A nanobody against an ArnR1-like winged helix-turn-helix domain

The surface covered by the nanobody consisted of strands bearing nonpolar side chains and an adjoining stretch of helix, with acidic residues on both. It belonged to an ArnR1-like winged helix-turn-helix domain-containing protein from Bacillota. All structures and changes in binding were computed, and none was confirmed by experiment.

Target sequence: MLLPSRMAVLNQMYDEKTVNVDSVMDALRADYGNEKQFNSKMYLDHLLALEANGLVEMSSYNLDEKDNLVMHYAITEDGRHTVDKYVDQKYRRN

Starting binder sequence: ELQLVESGGGLVQAGGSLTVSCAASGFTLRGYFMHWSRQAPGKERELVATILGNLPPKYADTVKGRFTISRDNAKNTLYLQMNSLKPEDTAMYYCARRDIRNSDKRYWGQGTQVTVSG

Numbering was sequential along each chain and followed no antibody scheme. At the start, the binder's F33, in CDR1, rested against target M58, Y61, L69 and M71. CDR2 covered target M58, S59 and Y61, and framework residue L47 met target L63. In CDR3, I100 touched target M71, R98 and R106 formed salt bridges with target D67, and R101 paired with target D45. Each step was made on the baseline, the best design up to that point, and compared with it.

The first step changed K to I at position 105, and the predicted effect on binding was neutral. Neither side chain at this CDR3 position kept a steady hold on the target, so the lost charge apparently mattered little. The starting design remained the baseline.

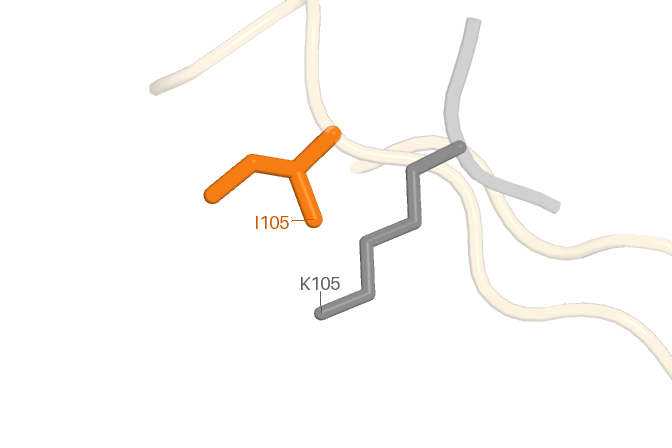
K to I at position 105, with no target residue near enough to draw; close-ups show the old side chain in gray, the new in orange and target residues in blue. Only one of the repeated predictions is pictured each time, with dashes for its possible hydrogen bonds; the description keeps to bonds found in a majority of the models.

With L to D at position 55, the binder was predicted to associate far less readily than the baseline. The CDR2 leucine had lain against target M58, S59 and Y61, whereas the variant could not be placed reliably. Aspartate probably offered too little nonpolar surface, along with a charge that is costly to remove from water.

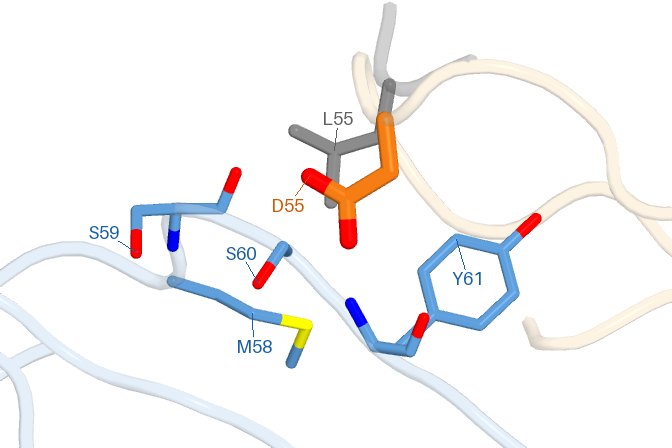
L to D at position 55, laid onto the baseline pose beside target M58, S59, S60 and Y61.

The next step combined F to S at position 33, L to R at position 55, R to V at position 98 and R to L at position 106. Predicted binding fell sharply, and no dependable complex emerged. The substitutions removed both the hydrophobic groups around target M58 and Y61 and the charges paired with target D67, so the loss could not be assigned to any one of them.

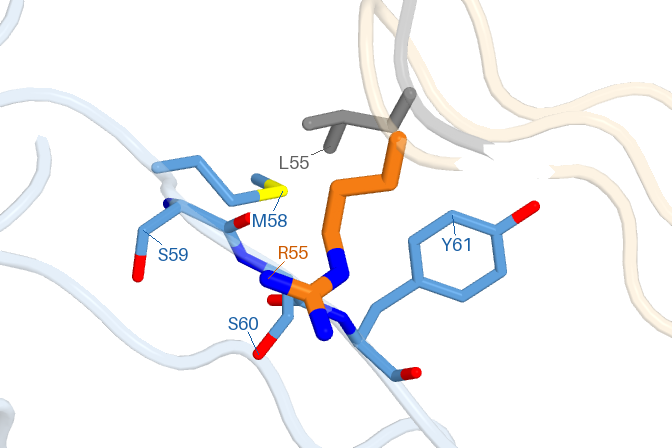
L to R at position 55, superimposed on the baseline pose with target M58, S59, S60 and Y61.

Introduced into CDR2, P to F at position 57 severely compromised the computed affinity. The proline had only grazed target Y61, so lost contacts did not explain why the variant lacked a well-defined binding mode. Proline's constraint on the backbone may have shaped the loop, or the phenyl ring may have been hard to accommodate.

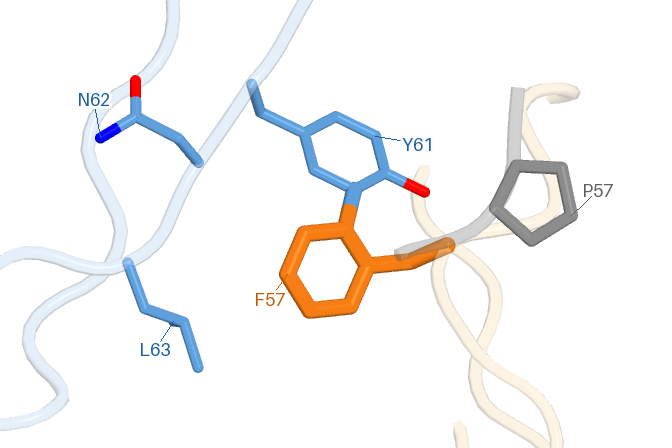
P to F at position 57, near target Y61, N62 and L63.

For F to I at position 33, R to N at position 98, S to R at position 103 and R to K at position 106, the joint prediction was unfavorable. The variant's placement was uncertain. It had given up the ring lying on the target's strands and both arginines paired with target D67, any of which could have mattered, while the binder's S103 had made no persistent contact.

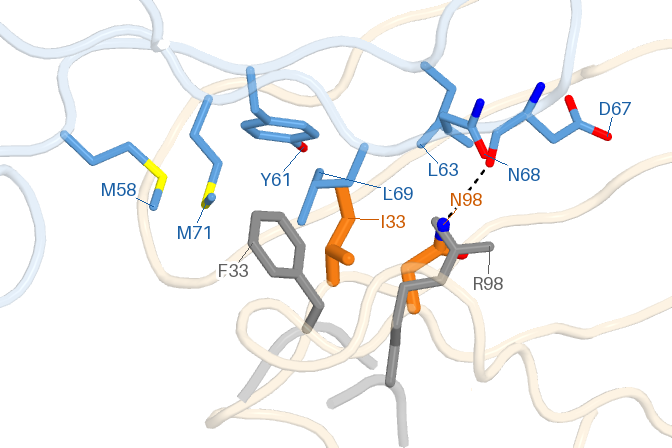
F to I at position 33 and R to N at position 98, with target M58, Y61, L63, D67, N68, L69 and M71.

Relative to the baseline, L to W at position 52 strengthened the modelled association. Leucine at this CDR2 position had reached only target M58, whereas tryptophan lay against both M58 and Y61. The binder's L55 also gained contact with target S60. The broad indole ring plausibly covered the nonpolar patch more fully, and this variant became the baseline.

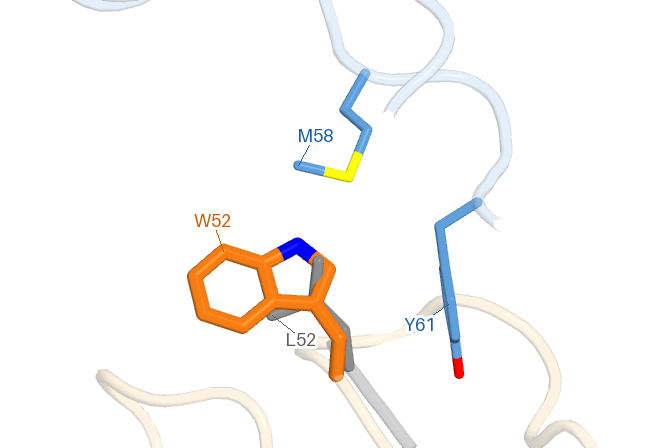
L to W at position 52, beside target M58 and Y61.

The predicted effect of L to Y at position 55 was strongly detrimental. Leucine had fitted along the target strand from M58 to Y61, but the tyrosine variant found no convincing position. A site suited to a compact, branched side chain may have been unable to take a long, rigid ring.

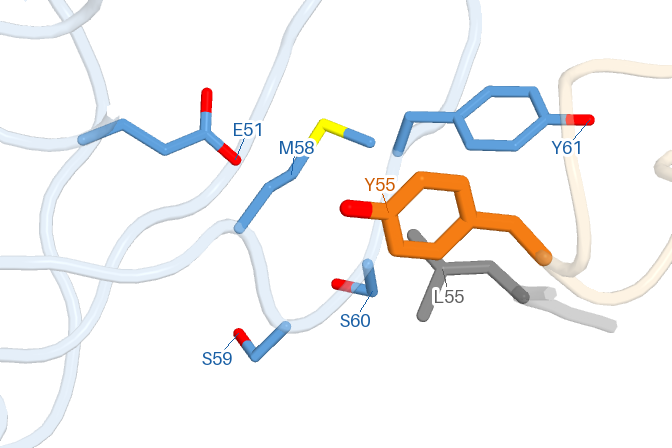
L to Y at position 55, with target E51, M58, S59, S60 and Y61.

A variant carrying L to H at position 55, R to Y at position 101, S to G at position 103 and D to R at position 104 was expected to associate less readily than the baseline. Histidine kept leucine's contacts except that with target S60. Tyrosine replaced the salt bridge to target D45 with a hydrogen bond and lay against target K41, L44 and D45 instead of L48. Glycine only brushed target L69, on which serine had come to rest, while the new arginine hydrogen-bonded to target N68. Elsewhere, binder P56 lost its backbone hydrogen bond to target Y61, binder T50 gained a hydrogen bond to that residue, and binder R98 reached target L63. The gains apparently did not repay the losses.

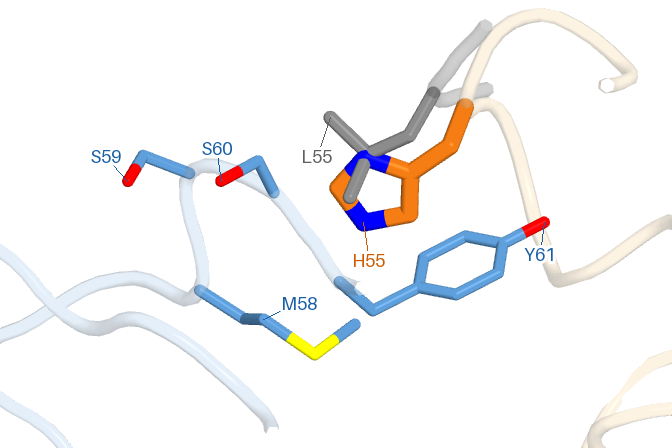
L to H at position 55, alongside target M58, S59, S60 and Y61.

With R to L at position 101, predicted binding went down. Leucine preserved the contact with target L48 but could not pair with D45 on the same helix, and the salt bridge from binder R106 to target D67 also disappeared. Weaker electrostatic attraction was a likely cause, and the arginine was retained.

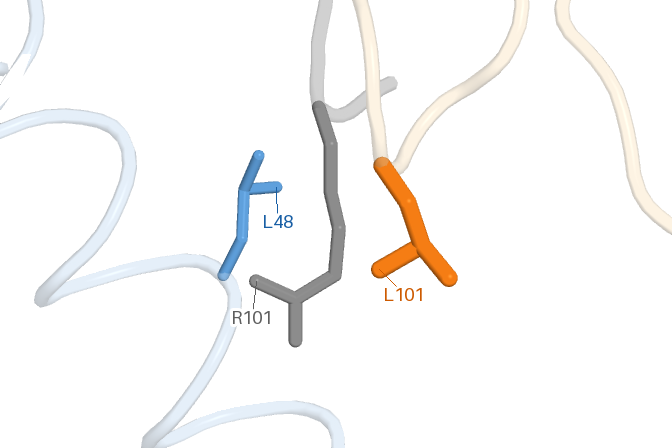
R to L at position 101 near target L48, with the earlier binder laid onto the new pose.

Introduced into CDR2, K to H at position 58 improved the computed affinity. Lysine had leaned on target Y61, whereas histidine settled against target L63, where its compact ring may have fitted better than a flexible, charged chain. The gain came although binder R106 lost its salt bridge to target D67, suggesting that this pairing was dispensable. H58 joined W52 in the baseline.

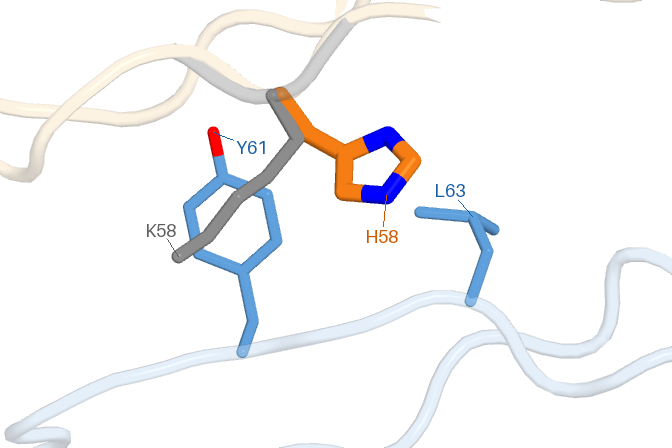
K to H at position 58, with target Y61 and L63.

The prediction for D to Q at position 104 was unfavorable. The CDR3 aspartate had made only glancing contact with target N68, and glutamine found no lasting partner. So small a difference in contacts did not explain the result, and the baseline stood.

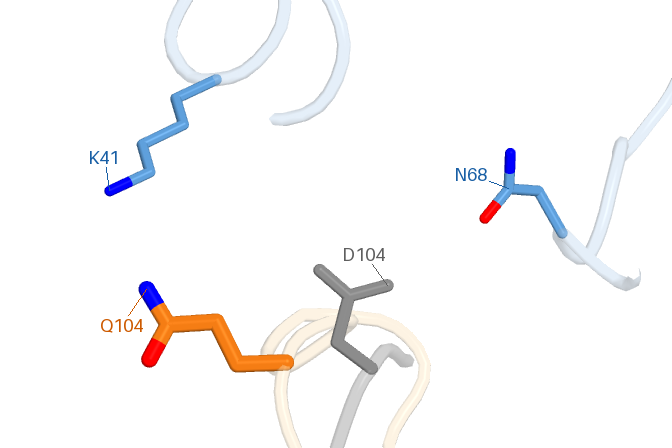
D to Q at position 104, with target K41 and N68.

Compared with the baseline, F to W at position 33 greatly weakened the modelled association. Phenylalanine had sat among target M58, Y61, L69 and M71, and with tryptophan no reliable arrangement was found. Since both residues are aromatic, size or shape was the probable difficulty in this closely surrounded site.

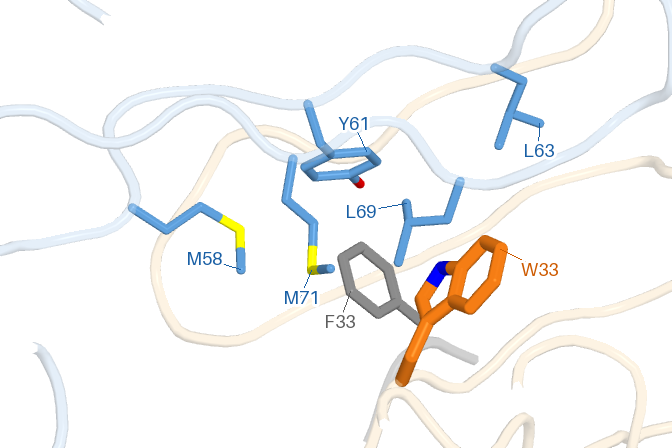
F to W at position 33, among target M58, Y61, L63, L69 and M71.

The computed effect of P to G at position 57 was detrimental. Both residues only skimmed target Y61, but the binder's neighboring H58 lost its contact with target L63. A small replacement had now fared poorly as well as a large one, consistent with proline holding CDR2 in a useful conformation.

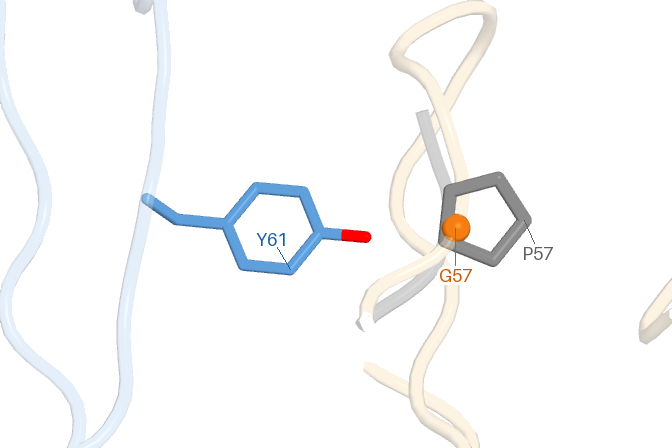
P to G at position 57, next to target Y61.

The next step brought together G to T at position 31, W to Y at position 52, D to Q at position 104 and R to M at position 106. This variant was predicted to associate more readily, and it became the baseline. Glutamine now lay against target N68 and L69 and hydrogen-bonded to the L69 backbone. Tyrosine kept tryptophan's contact with target M58 but not with Y61. Neither residue at position 31 engaged the target steadily, nor did the methionine, which replaced an arginine barely reaching target D67. The new hydrogen bond was a plausible contributor, but the same glutamine had been unfavorable alone, so the credit belonged to the combination.

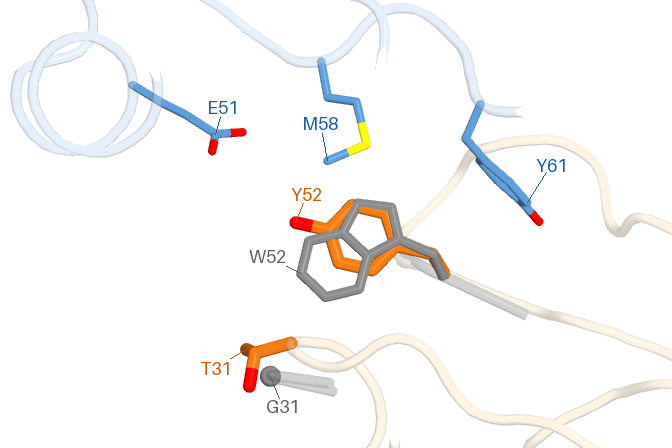
W to Y at position 52 and G to T at position 31, with target E51, M58 and Y61.

With F to Y at position 33, I to Y at position 51, L to N at position 55 and R to F at position 98, predicted binding dropped steeply. The variant had no trustworthy placement. Polar groups had entered the nonpolar contacts at binder positions 33 and 55, and phenylalanine could not reproduce arginine's hydrogen bond to the backbone of target D67. Binder I51 had scarcely touched target Y61, but its replacement could not be excluded as a cause.

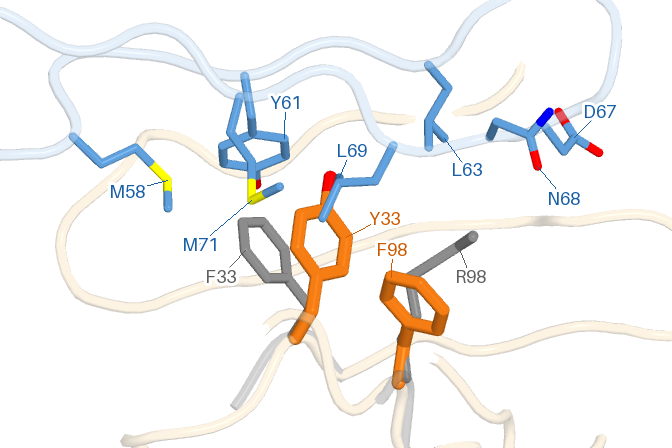
F to Y at position 33 and R to F at position 98, laid onto the baseline pose with target M58, Y61, L63, D67, N68, L69 and M71.

Introduced into CDR1, L to I at position 29 left the computed affinity about the same. Neither isomer made sustained contact with the target, as befitted a conservative exchange outside the interface. The substitution was not carried forward.

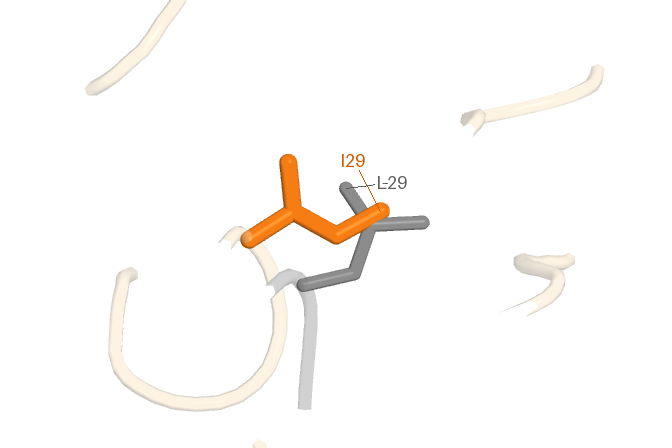
L to I at position 29, with no target residue close enough to show.

For F to N at position 33, I to F at position 51, L to Y at position 55 and R to K at position 101, the prediction was highly unfavorable. The complex was too uncertain to define new contacts. Asparagine removed the ring from the target's nonpolar patch, and tyrosine at position 55 had already been damaging alone. These may have outweighed the changes at binder position 51, marginal to target Y61, and position 101, which had rested on target L48.

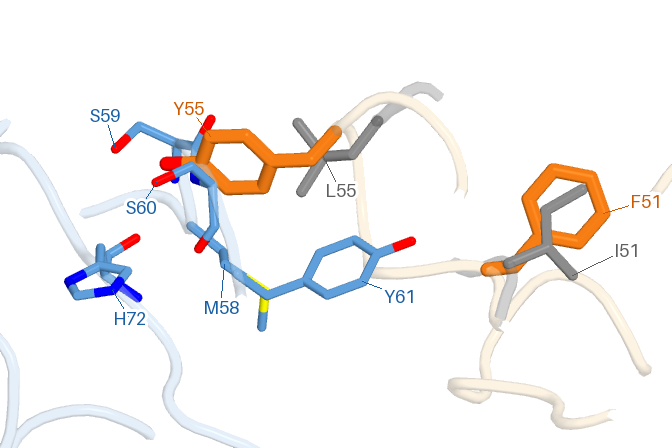
L to Y at position 55 and I to F at position 51, superimposed on the baseline pose with target M58, S59, S60, Y61 and H72.

Together, L to I at position 29, F to L at position 33, L to F at position 55 and R to Y at position 101 greatly weakened the modelled association. No clear binding mode remained. The substitution at position 29 had been neutral alone, which pointed toward the others. Binder positions 33 and 55 stayed hydrophobic, suggesting that shape also mattered around target M58 and Y61, although replacing the arginine beside target L48 may have contributed.

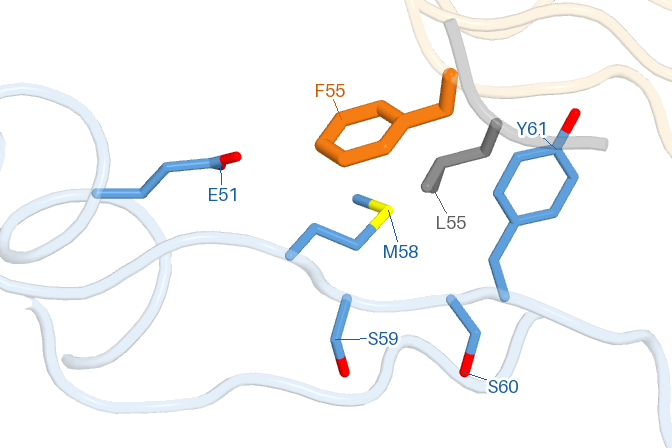
L to F at position 55, near target E51, M58, S59, S60 and Y61.

The best design overall carried T31, Y52, H58, Q104 and M106 in place of the starting residues. It was predicted to bind far better than the starting design, and its interface was modelled with confidence.

Final binder sequence: ELQLVESGGGLVQAGGSLTVSCAASGFTLRTYFMHWSRQAPGKERELVATIYGNLPPHYADTVKGRFTISRDNAKNTLYLQMNSLKPEDTAMYYCARRDIRNSQKMYWGQGTQVTVSG

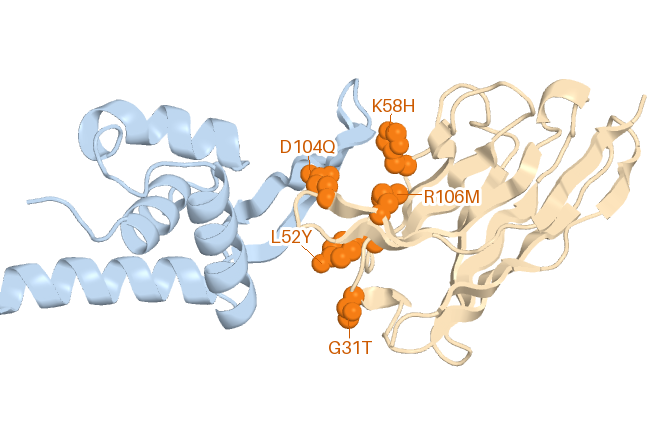
The whole final complex, with the target in pale blue, the binder in pale orange and side chains that differ from the start as orange spheres.

The predictions favored a binder that fitted closely over the target's nonpolar strands, with F33 amid target M58, Y61, L69 and M71, and L55 along target M58 to Y61. Around this core they favored an aromatic residue at position 52 against target M58, histidine at position 58 joining L47 on target L63, and proline at position 57, in a loop whose T50 and P56 made backbone hydrogen bonds to target Y61. In CDR3, the preferred arrangement placed R98 at target D67 and L69, I100 on target L48 and M71, and R101 on target L48, although the early salt bridges did not persist. Binder Q104, bonded to the backbone of target L69, was favored only with its accompanying substitutions. The changes to avoid, by these predictions, were a larger ring at position 33, an acidic or bulky aromatic residue at position 55, loss of the proline at position 57, leucine at position 101, and replacement of F33 and L55 together.